# Editing a nanobody against a Bacteroidota DUF4369 protein

The nanobody covered a mixed surface on its target, a DUF4369 domain-containing protein from Bacteroidota: a phenylalanine-rich loop, the strand following it, and neighbouring charged and polar side chains.

Target sequence: MKKIVFFSLLASLFVLFHSCRKEDDKVAETIVNVKVQDISGAKQGVTVYMFKKDNGPGTTFFKPFFADKTVVTESNGVATFKLQEVYDLEVINHQSTLYFGVFDNNTPKGHVGVTIEKGQTKSATINLQ

Starting nanobody: EVQLVESGGGVVQPGGSLRLSCAASGFIFRLSSMYWYRQAAGIERELIASISSFGLINYVDSVKGRFTISRDNSENTMYLQMNSLRAEDTGLYYCASNAPLWGESGEARFYWGQGTLVTVSS

The predicted pose of the binder on its target:
């Protein structure tokens, strides 16, 4: 009885010390919420295409093939873009504006530009044309 | 100086396979979107596959299911695995990138390799 209880207490302390010594720092996520709507309301199941500034509206690169990321809108019409700290934020640090578009093949149906800030959540709306 | 160097082209029979490589230097590869184009004789260059720095992949319908684009950021290299090759796949294959300049530059830049020749014939 005493040996089993003592071993159990030591194992619990060992786990706690390991957990306390982890170097995993939480970093606030950088998030962009893009709502897609038309005159009838929010649009679920719509693919939203994200572009770095250089591939934004008015360029020959504002097409699905040149998109950097895509997210499909949920039941509330919102596509949530989670921009990861390690990789996506290195890209963002030198690029303050991202563009979000909806397309029918290569034809833009609407777009919005969002100035992102590291560790912040931004929201924007695409009104379909 | 931005450099994109293709390799792996050659002569292959219909139904064969080739793997193309594109070695990149002079820009931050992991932050760049990469593209494969091809050009048959007498035709304009055609975009056939793309892979973004976020890992988004696109293909044109004529190569879907036969070609696979990939990248190795530790080797600064993009690849195109081409399977089930057809005569109409014959052409000069280019890698390309819109290697974005850091900071506030608003001017789009598009860089090309020299191309590697793929010939699909009996």
């Amino acid at each position: 009885m005493k040996k089993i209880v003592f071993f159990s207490l030591l194992a619990s302390l060992f786990v706690l010390f390991h957990s306390c010594r982890k170097e995993d720092d939480k970093v606030a996520e950088t998030i962009v919420n893009v709502k897609v709507q038309d005159i009838s309301g929010a649009k679920q199941g719509v693919t939203v295409y994200m572009f770095k500034k250089d591939n934004g509206p008015g360029t020959t690169f504002f097409k699905p093939f040149f998109a950097d990321k895509t997210v499909v809108t949920e039941s509330n019409g919102v596509a949530t873009f989670k921009l990861q700290e390690v990789y996506d934020l290195e890209v963002i640090n030198h690029q303050s504006t991202l563009y979000f578009g909806v397309f029918d093949n290569n034809t833009p149906k609407g777009h919005v530009g969002v100035t992102i800030e590291k560790g912040q959540t931004k929201s924007a709306t695409i009104n379909l044309q | 100086e931005v450099q994109l160097v293709e390799s792996g082209g050659g002569v292959v029979q219909p139904g064969g396979s080739l793997r193309l490589s594109c070695a990149a230097s002079g820009f931050i590869f992991r932050l760049s979107s990469m593209y494969w184009y091809r050009q048959a004789a007498g035709i304009e260059r055609e975009l056939i596959a793309s892979i973004s720095s976020f890992g988004l992949i696109n293909y044109v319908d004529s190569v879907k299911g036969r070609f696979t684009i990939s990248r190795d950021n530790s080797e600064n290299t993009m690849y195109l695995q081409m399977n089930s090759l057809r005569a109409e796949d014959t052409g000069l294959y280019y890698c390309a990138s819109n290697a974005p300049l850091w900071g506030e530059s608003g001017e789009a830049r598009f860089y090309w390799g020299q191309g590697t020749l793929v010939t699909v014939s009996s």

All structures and binding changes were computed with a model, and none was measured. Numbering is sequential along each chain and follows no antibody scheme. Residues belong to the binder unless assigned to the target. Each step was compared with the parent sequence, the best design up to that point.

## Step 1: L31P, N58K and G106R

Here L31P, N58K and G106R were examined. Predicted binding was greatly diminished, and the binder could not be placed reliably. L31 had touched target V91 and formed a backbone hydrogen bond to target K52, while N58 lay against target F65. Proline may have distorted CDR1, although its effect was not isolated.

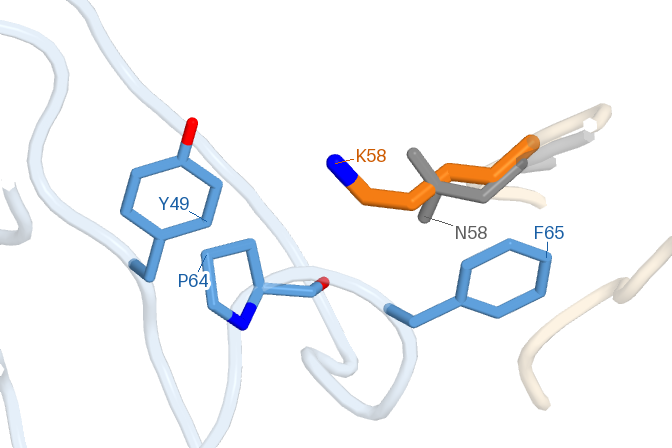
N58K beside target Y49, P64 and F65, with the old side chain gray, the new one orange and target residues blue. Here and below, any dashes link polar atoms that lie close in one sampled model; the discussion ignores those that don't recur across predictions.

## Step 2: F54R and L56S

In this binder, F54R and L56S sharply reduced predicted binding. F54 had rested on target M50 and D68, and L56 along target A67 to T70. No dependable arrangement emerged, possibly because charged and small polar side chains could not replace this hydrophobic cover.

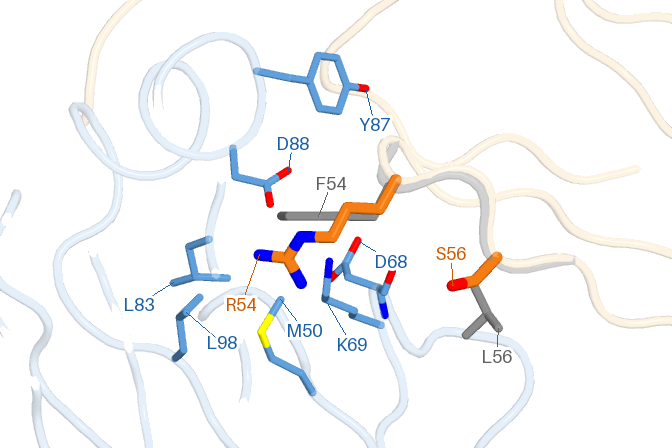
F54R and L56S laid onto the parent's pose, near target M50, D68 and K69.

## Step 3: R30Y and S52A

With R30Y and S52A, the modelled complex seemed far more loosely bound, and its geometry was uncertain. R30 had lacked a stable partner, whereas S52 hydrogen-bonded to the backbone of target D68. Losing the serine hydroxyl was therefore the likelier cause.

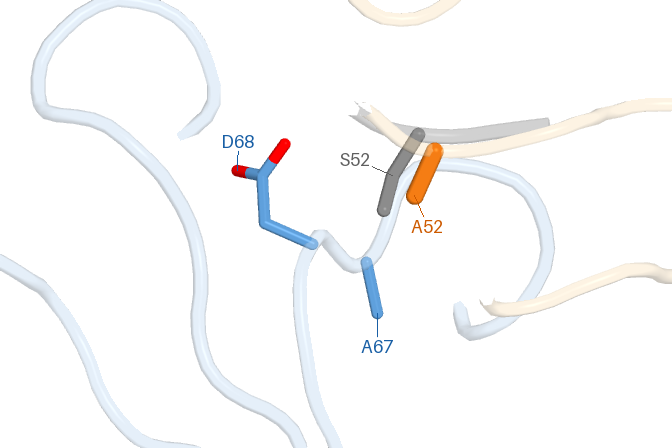
S52A beside target A67 and D68.

## Step 4: G106E and E107K

Here G106E and E107K were examined. Predicted binding was essentially unaffected, although the binder shifted. G106 had only grazed target D54, and neither new CDR3 side chain found a lasting partner. The edits were not kept.

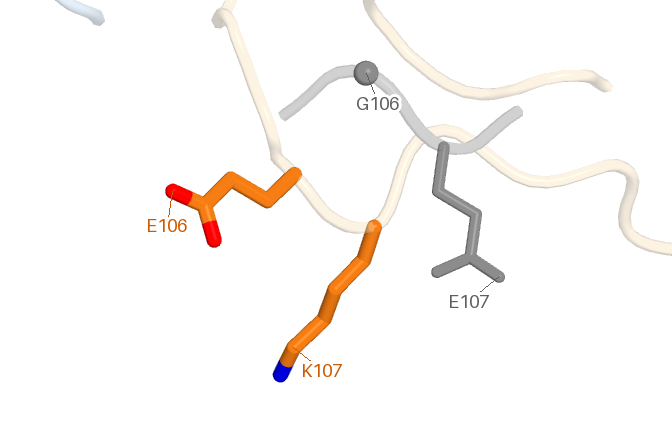
G106E and E107K, with the parent laid onto the new pose and no target residue close enough to draw.

## Step 5: L31V, L56T and G103L

Together, L31V, L56T and G103L greatly reduced computed binding and left the placement unresolved. Shorter, branched residues may have fitted poorly where L31 met target V91 and L56 covered the target strand. G103 had made no consistent contact, but its flexibility could also have mattered.

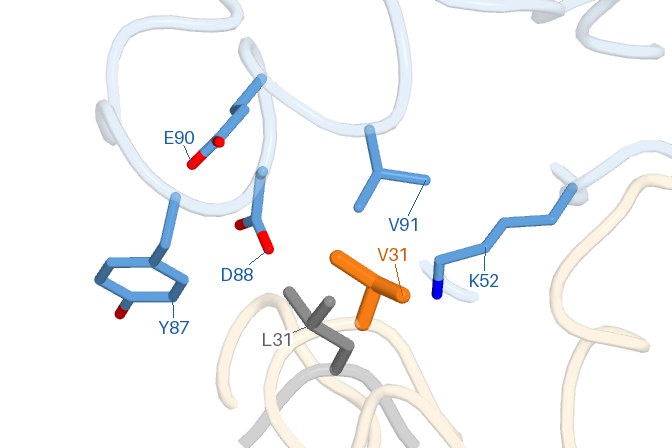
L31V near target K52, Y87 and V91.

## Step 6: R30K and L56E

With R30K and L56E, the predicted complex seemed much more loosely bound. Position 30 stayed unengaged. E56 gained a hydrogen bond to target T70 but lost leucine's contact with target A67. A carboxylate beside acidic target D68 may have cost more than that bond returned.

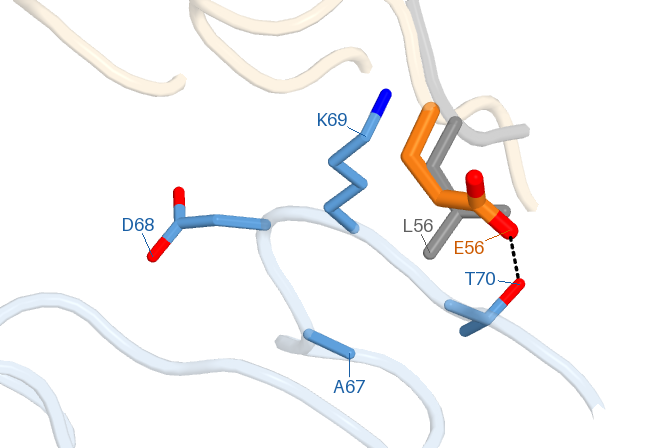
L56E against target A67 to T70.

## Step 7: R30M and A108N

Here R30M and A108N were examined. Modelled binding was about the same, and the parent sequence was retained. M30 remained without a partner, and N108 met target F61 as alanine had, suggesting room for a somewhat larger residue.

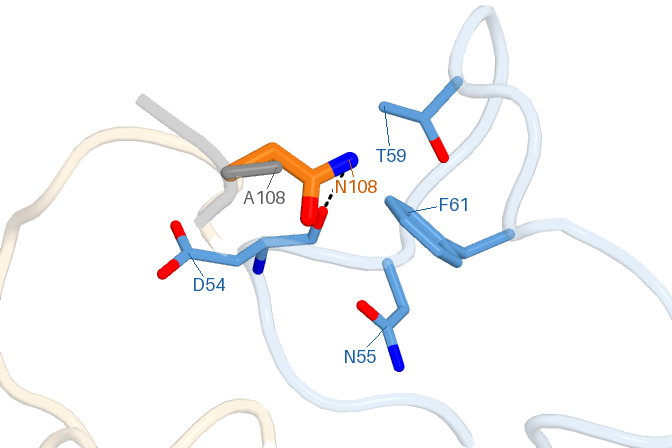
A108N near target D54, T59 and F61.

## Step 8: S52N and N98H

In this binder, S52N and N98H strongly reduced predicted binding, with no trustworthy placement. S52 had hydrogen-bonded to the backbone of target D68, and N98 to target N55. The larger replacements, though polar, may have missed the required geometry.

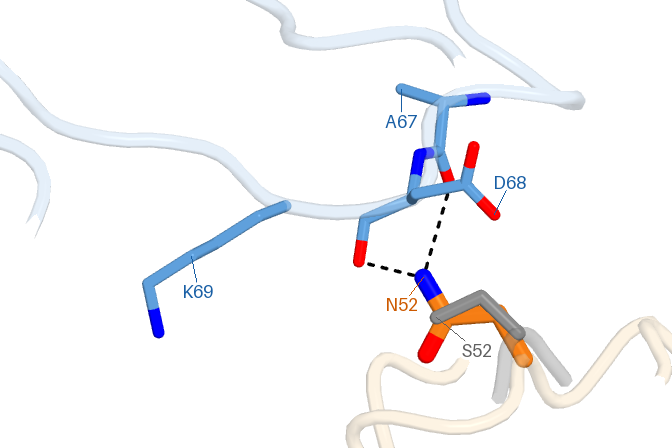
S52N beside target A67, D68 and K69.

## Step 9: L101V and G106S

With L101V and G106S, the modelled complex seemed about as tightly bound. V101 brushed target D54 as leucine had, while S106 lost glycine's marginal contact with it. Both positions appeared peripheral, and neither edit was kept.

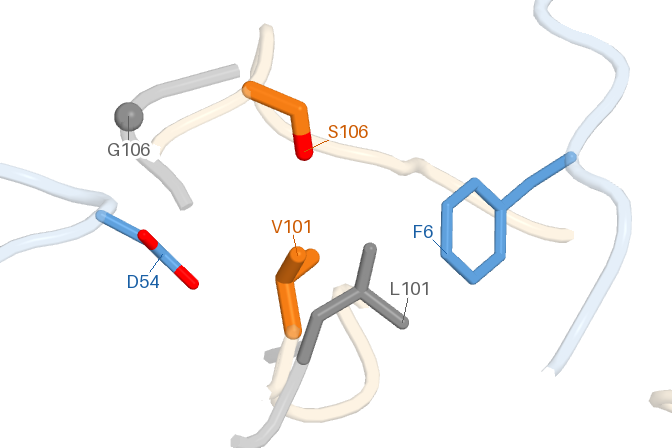
L101V and G106S near target F6 and D54, with the parent laid onto the new pose.

## Step 10: L31D and F110D

Here L31D and F110D were examined. Predicted binding was severely diminished, and the arrangement became uncertain. L31 had leaned on target V91, and F110 on target F61 and F66. These nonpolar partners probably could not compensate aspartate for losing its surrounding water.

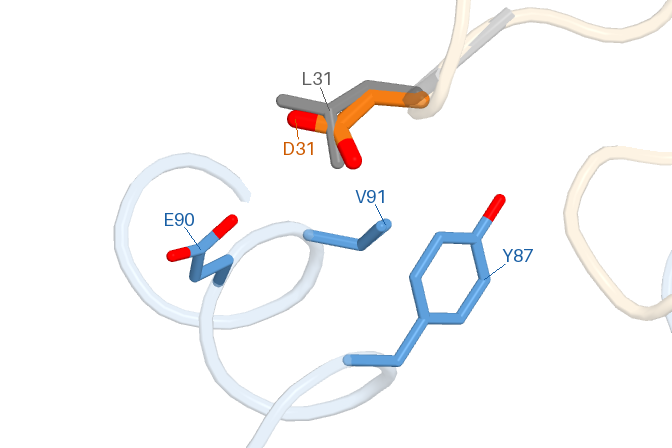
L31D laid onto the parent's pose, near target Y87, E90 and V91.

## Step 11: F54V and F110L

In this binder, F54V and F110L reduced predicted binding. V54 lost target M50 and only skimmed target D68 and its surroundings, suggesting that valine was too small. L110 kept target F61 but lost target F66, and the N98 hydrogen bond to target N55 disappeared. The two edits' shares were not separated.

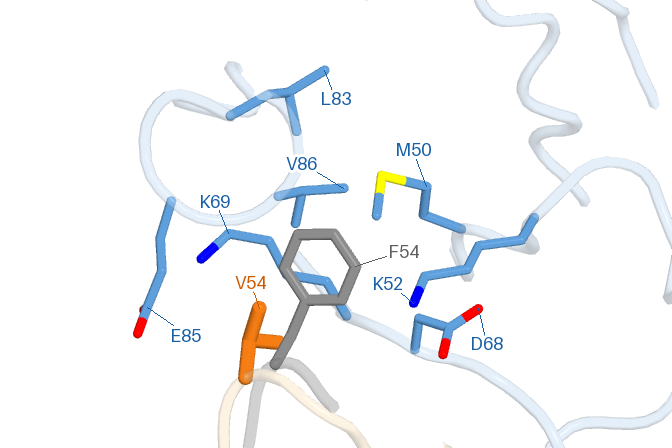
F54V near target M50, D68, K69 and V86.

## Step 12: S53L and E104P

With S53L and E104P, the modelled complex seemed more tightly bound. L53 exchanged serine's hydrogen bond to target K52 for packing against target D68. P104 reached target H94, where glutamate had been unengaged, and F54 added target K69. The extra packing plausibly outweighed the lost bond. Both edits entered the parent sequence.

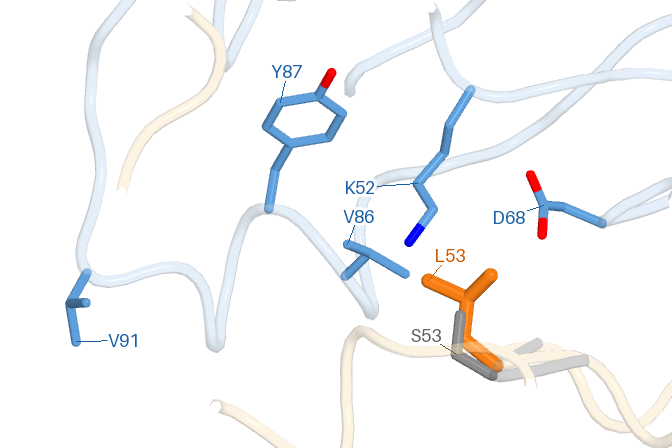
S53L near target K52, D68 and V86.

## Step 13: W102R and P104Q

Here W102R and P104Q were examined. Predicted binding was diminished. In the parent sequence, W102 lay against target I92 and P104 against target H94. Neither flexible, polar replacement held a contact, suggesting that one or both rings had helped seat CDR3.

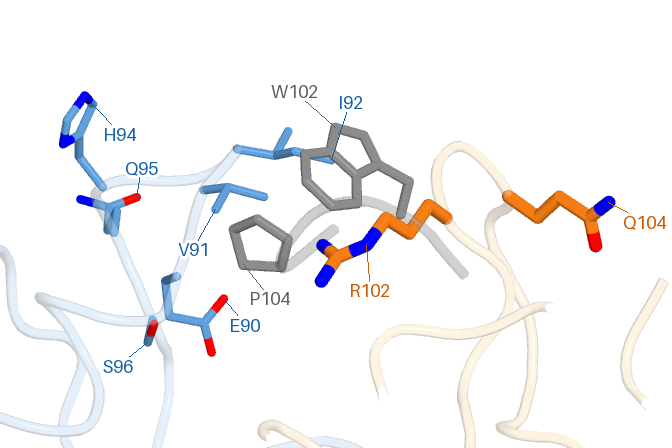
W102R and P104Q near target V91, I92 and H94.

## Step 14: L56F and N58V

In this binder, L56F and N58V greatly reduced computed binding. V58 preserved the contact with target F65. F56 kept target A67 but traded target D68 and K69 for target Y49 and T70, so the ring may have suited the strand less well than leucine.

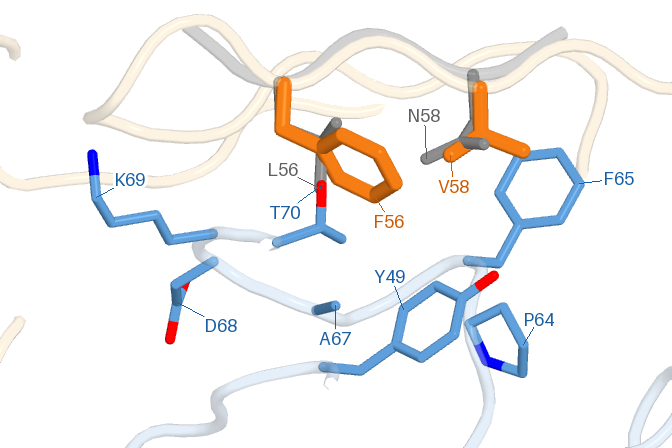
L56F and N58V near target Y49, F65 and A67 to T70.

## Step 15: N98D, P104E and F110L

With N98D, P104E and F110L, the predicted complex seemed more tightly bound. D98 replaced a hydrogen bond to target N55 with a salt bridge to target K52, despite lying near acidic target D68. The restored E104 lost target H94, and L110 maintained contact with target F61. The salt bridge was a plausible, unisolated source of the gain. All three edits were carried forward.

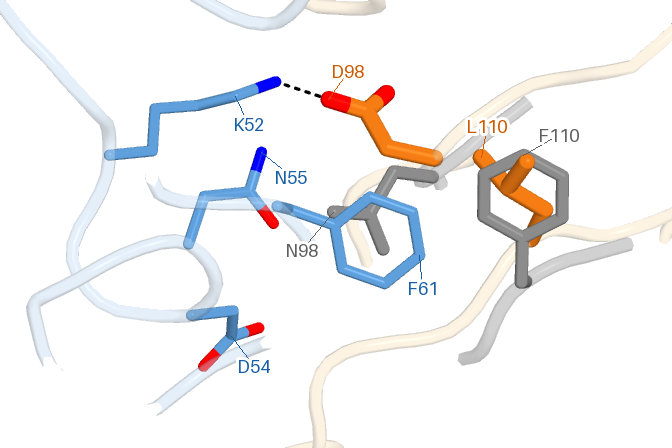
N98D and F110L near target K52, D54, N55 and F61.

## Step 16: G106S and L110F

Here G106S and L110F were examined. Predicted binding was essentially unaffected. S106 made a backbone hydrogen bond to target D54 and R30 paired with target E85, but positions 108 and 110 lost target F61. Gains and losses may have cancelled, and the parent sequence stood.

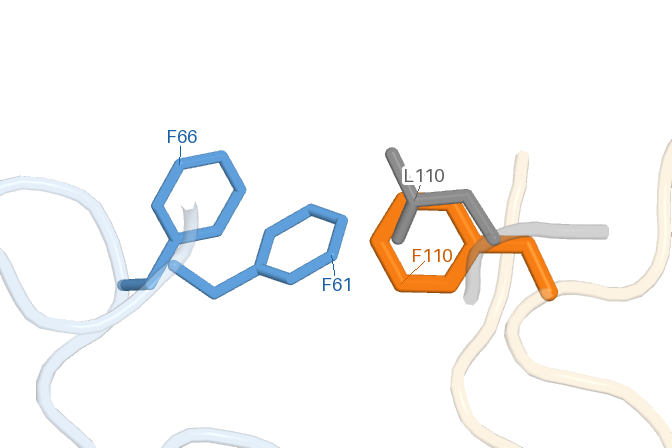
L110F beside target F61 and F66.

## Step 17: N58M and P100R

In this binder, N58M and P100R boosted predicted binding. M58 kept target F65 and added target P64, nonpolar partners suited to methionine. P100 had scarcely reached target K52, whereas R100 formed a salt bridge with target D54 and a hydrogen bond to target N55, despite that lysine's nearby positive charge. W102 gained target M50 and K52, while L31 lost its backbone hydrogen bond. Either edit could have driven the gain, and both were kept.

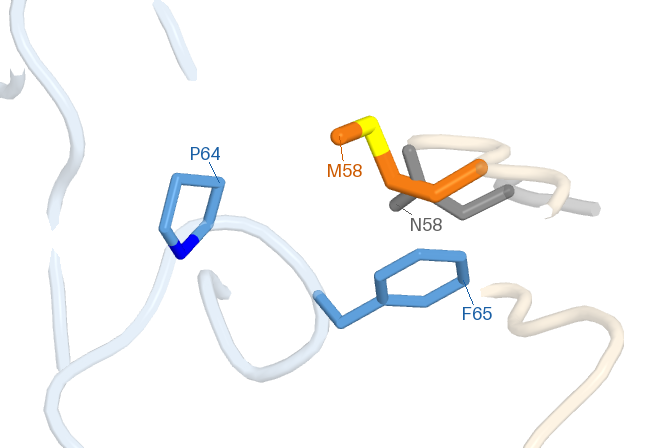
N58M beside target P64 and F65.

## Step 18: S50I and L110F

With S50I and L110F, the modelled complex seemed far more loosely bound. I50 touched target F65 and F66 but lacked serine's hydrogen bond to the target F65 backbone. Positions 108 and 110 again lost target F61. Because L110F had been tolerated in step 16, S50I was the likelier cause.

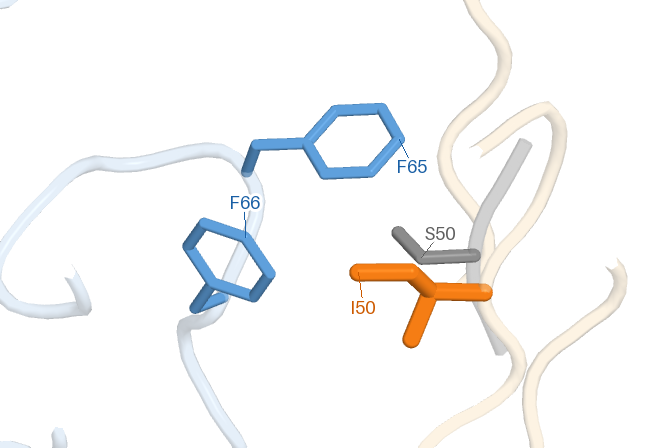
S50I beside target F65 and F66.

## The resulting design

The best design came from step 17 and carried S53L, N58M, N98D, P100R and F110L. It was predicted to bind far better than the starting nanobody, through a confidently modelled interface.

Final sequence: EVQLVESGGGVVQPGGSLRLSCAASGFIFRLSSMYWYRQAAGIERELIASISLFGLIMYVDSVKGRFTISRDNSENTMYLQMNSLRAEDTGLYYCASDARLWGESGEARLYWGQGTLVTVSS

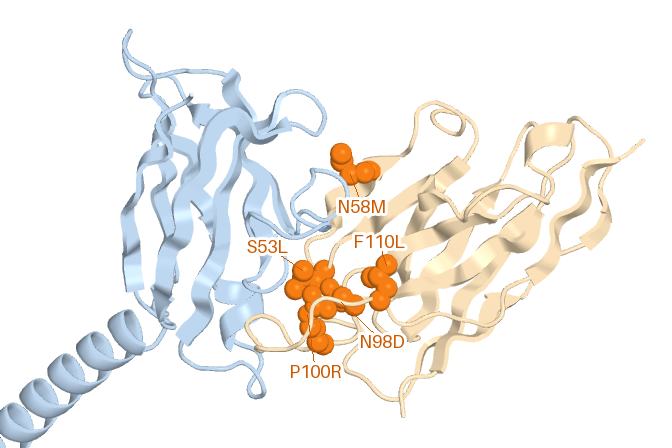
The final complex, with the target pale blue, the binder pale orange and side chains differing from the start as orange spheres.

## What the predictions favored for this target

The predictions favored small hydroxyl side chains at binder positions 50 and 52, bonding to the backbone of target F65 and D68. Around them, hydrophobic L53, F54, L56 and M58 covered the target's loop and strand. Y35, L47 and V60 also met the target's phenylalanines, and S33 bonded to target D68, but these were never varied.

In CDR3, the favored designs offered complementary charges, D98 for target K52 and R100 for target D54. They also kept aromatic W102, finally seated among target M50, V86, Y87 and L98, and placed L110 against target F61.

Since edits always came in groups, individual causes remained inferences. The predictions disfavored variants that replaced S50, S52, F54 or L56, even with hydrophobic residues, and those that changed L31, put arginine at 102 or put aspartate at 110.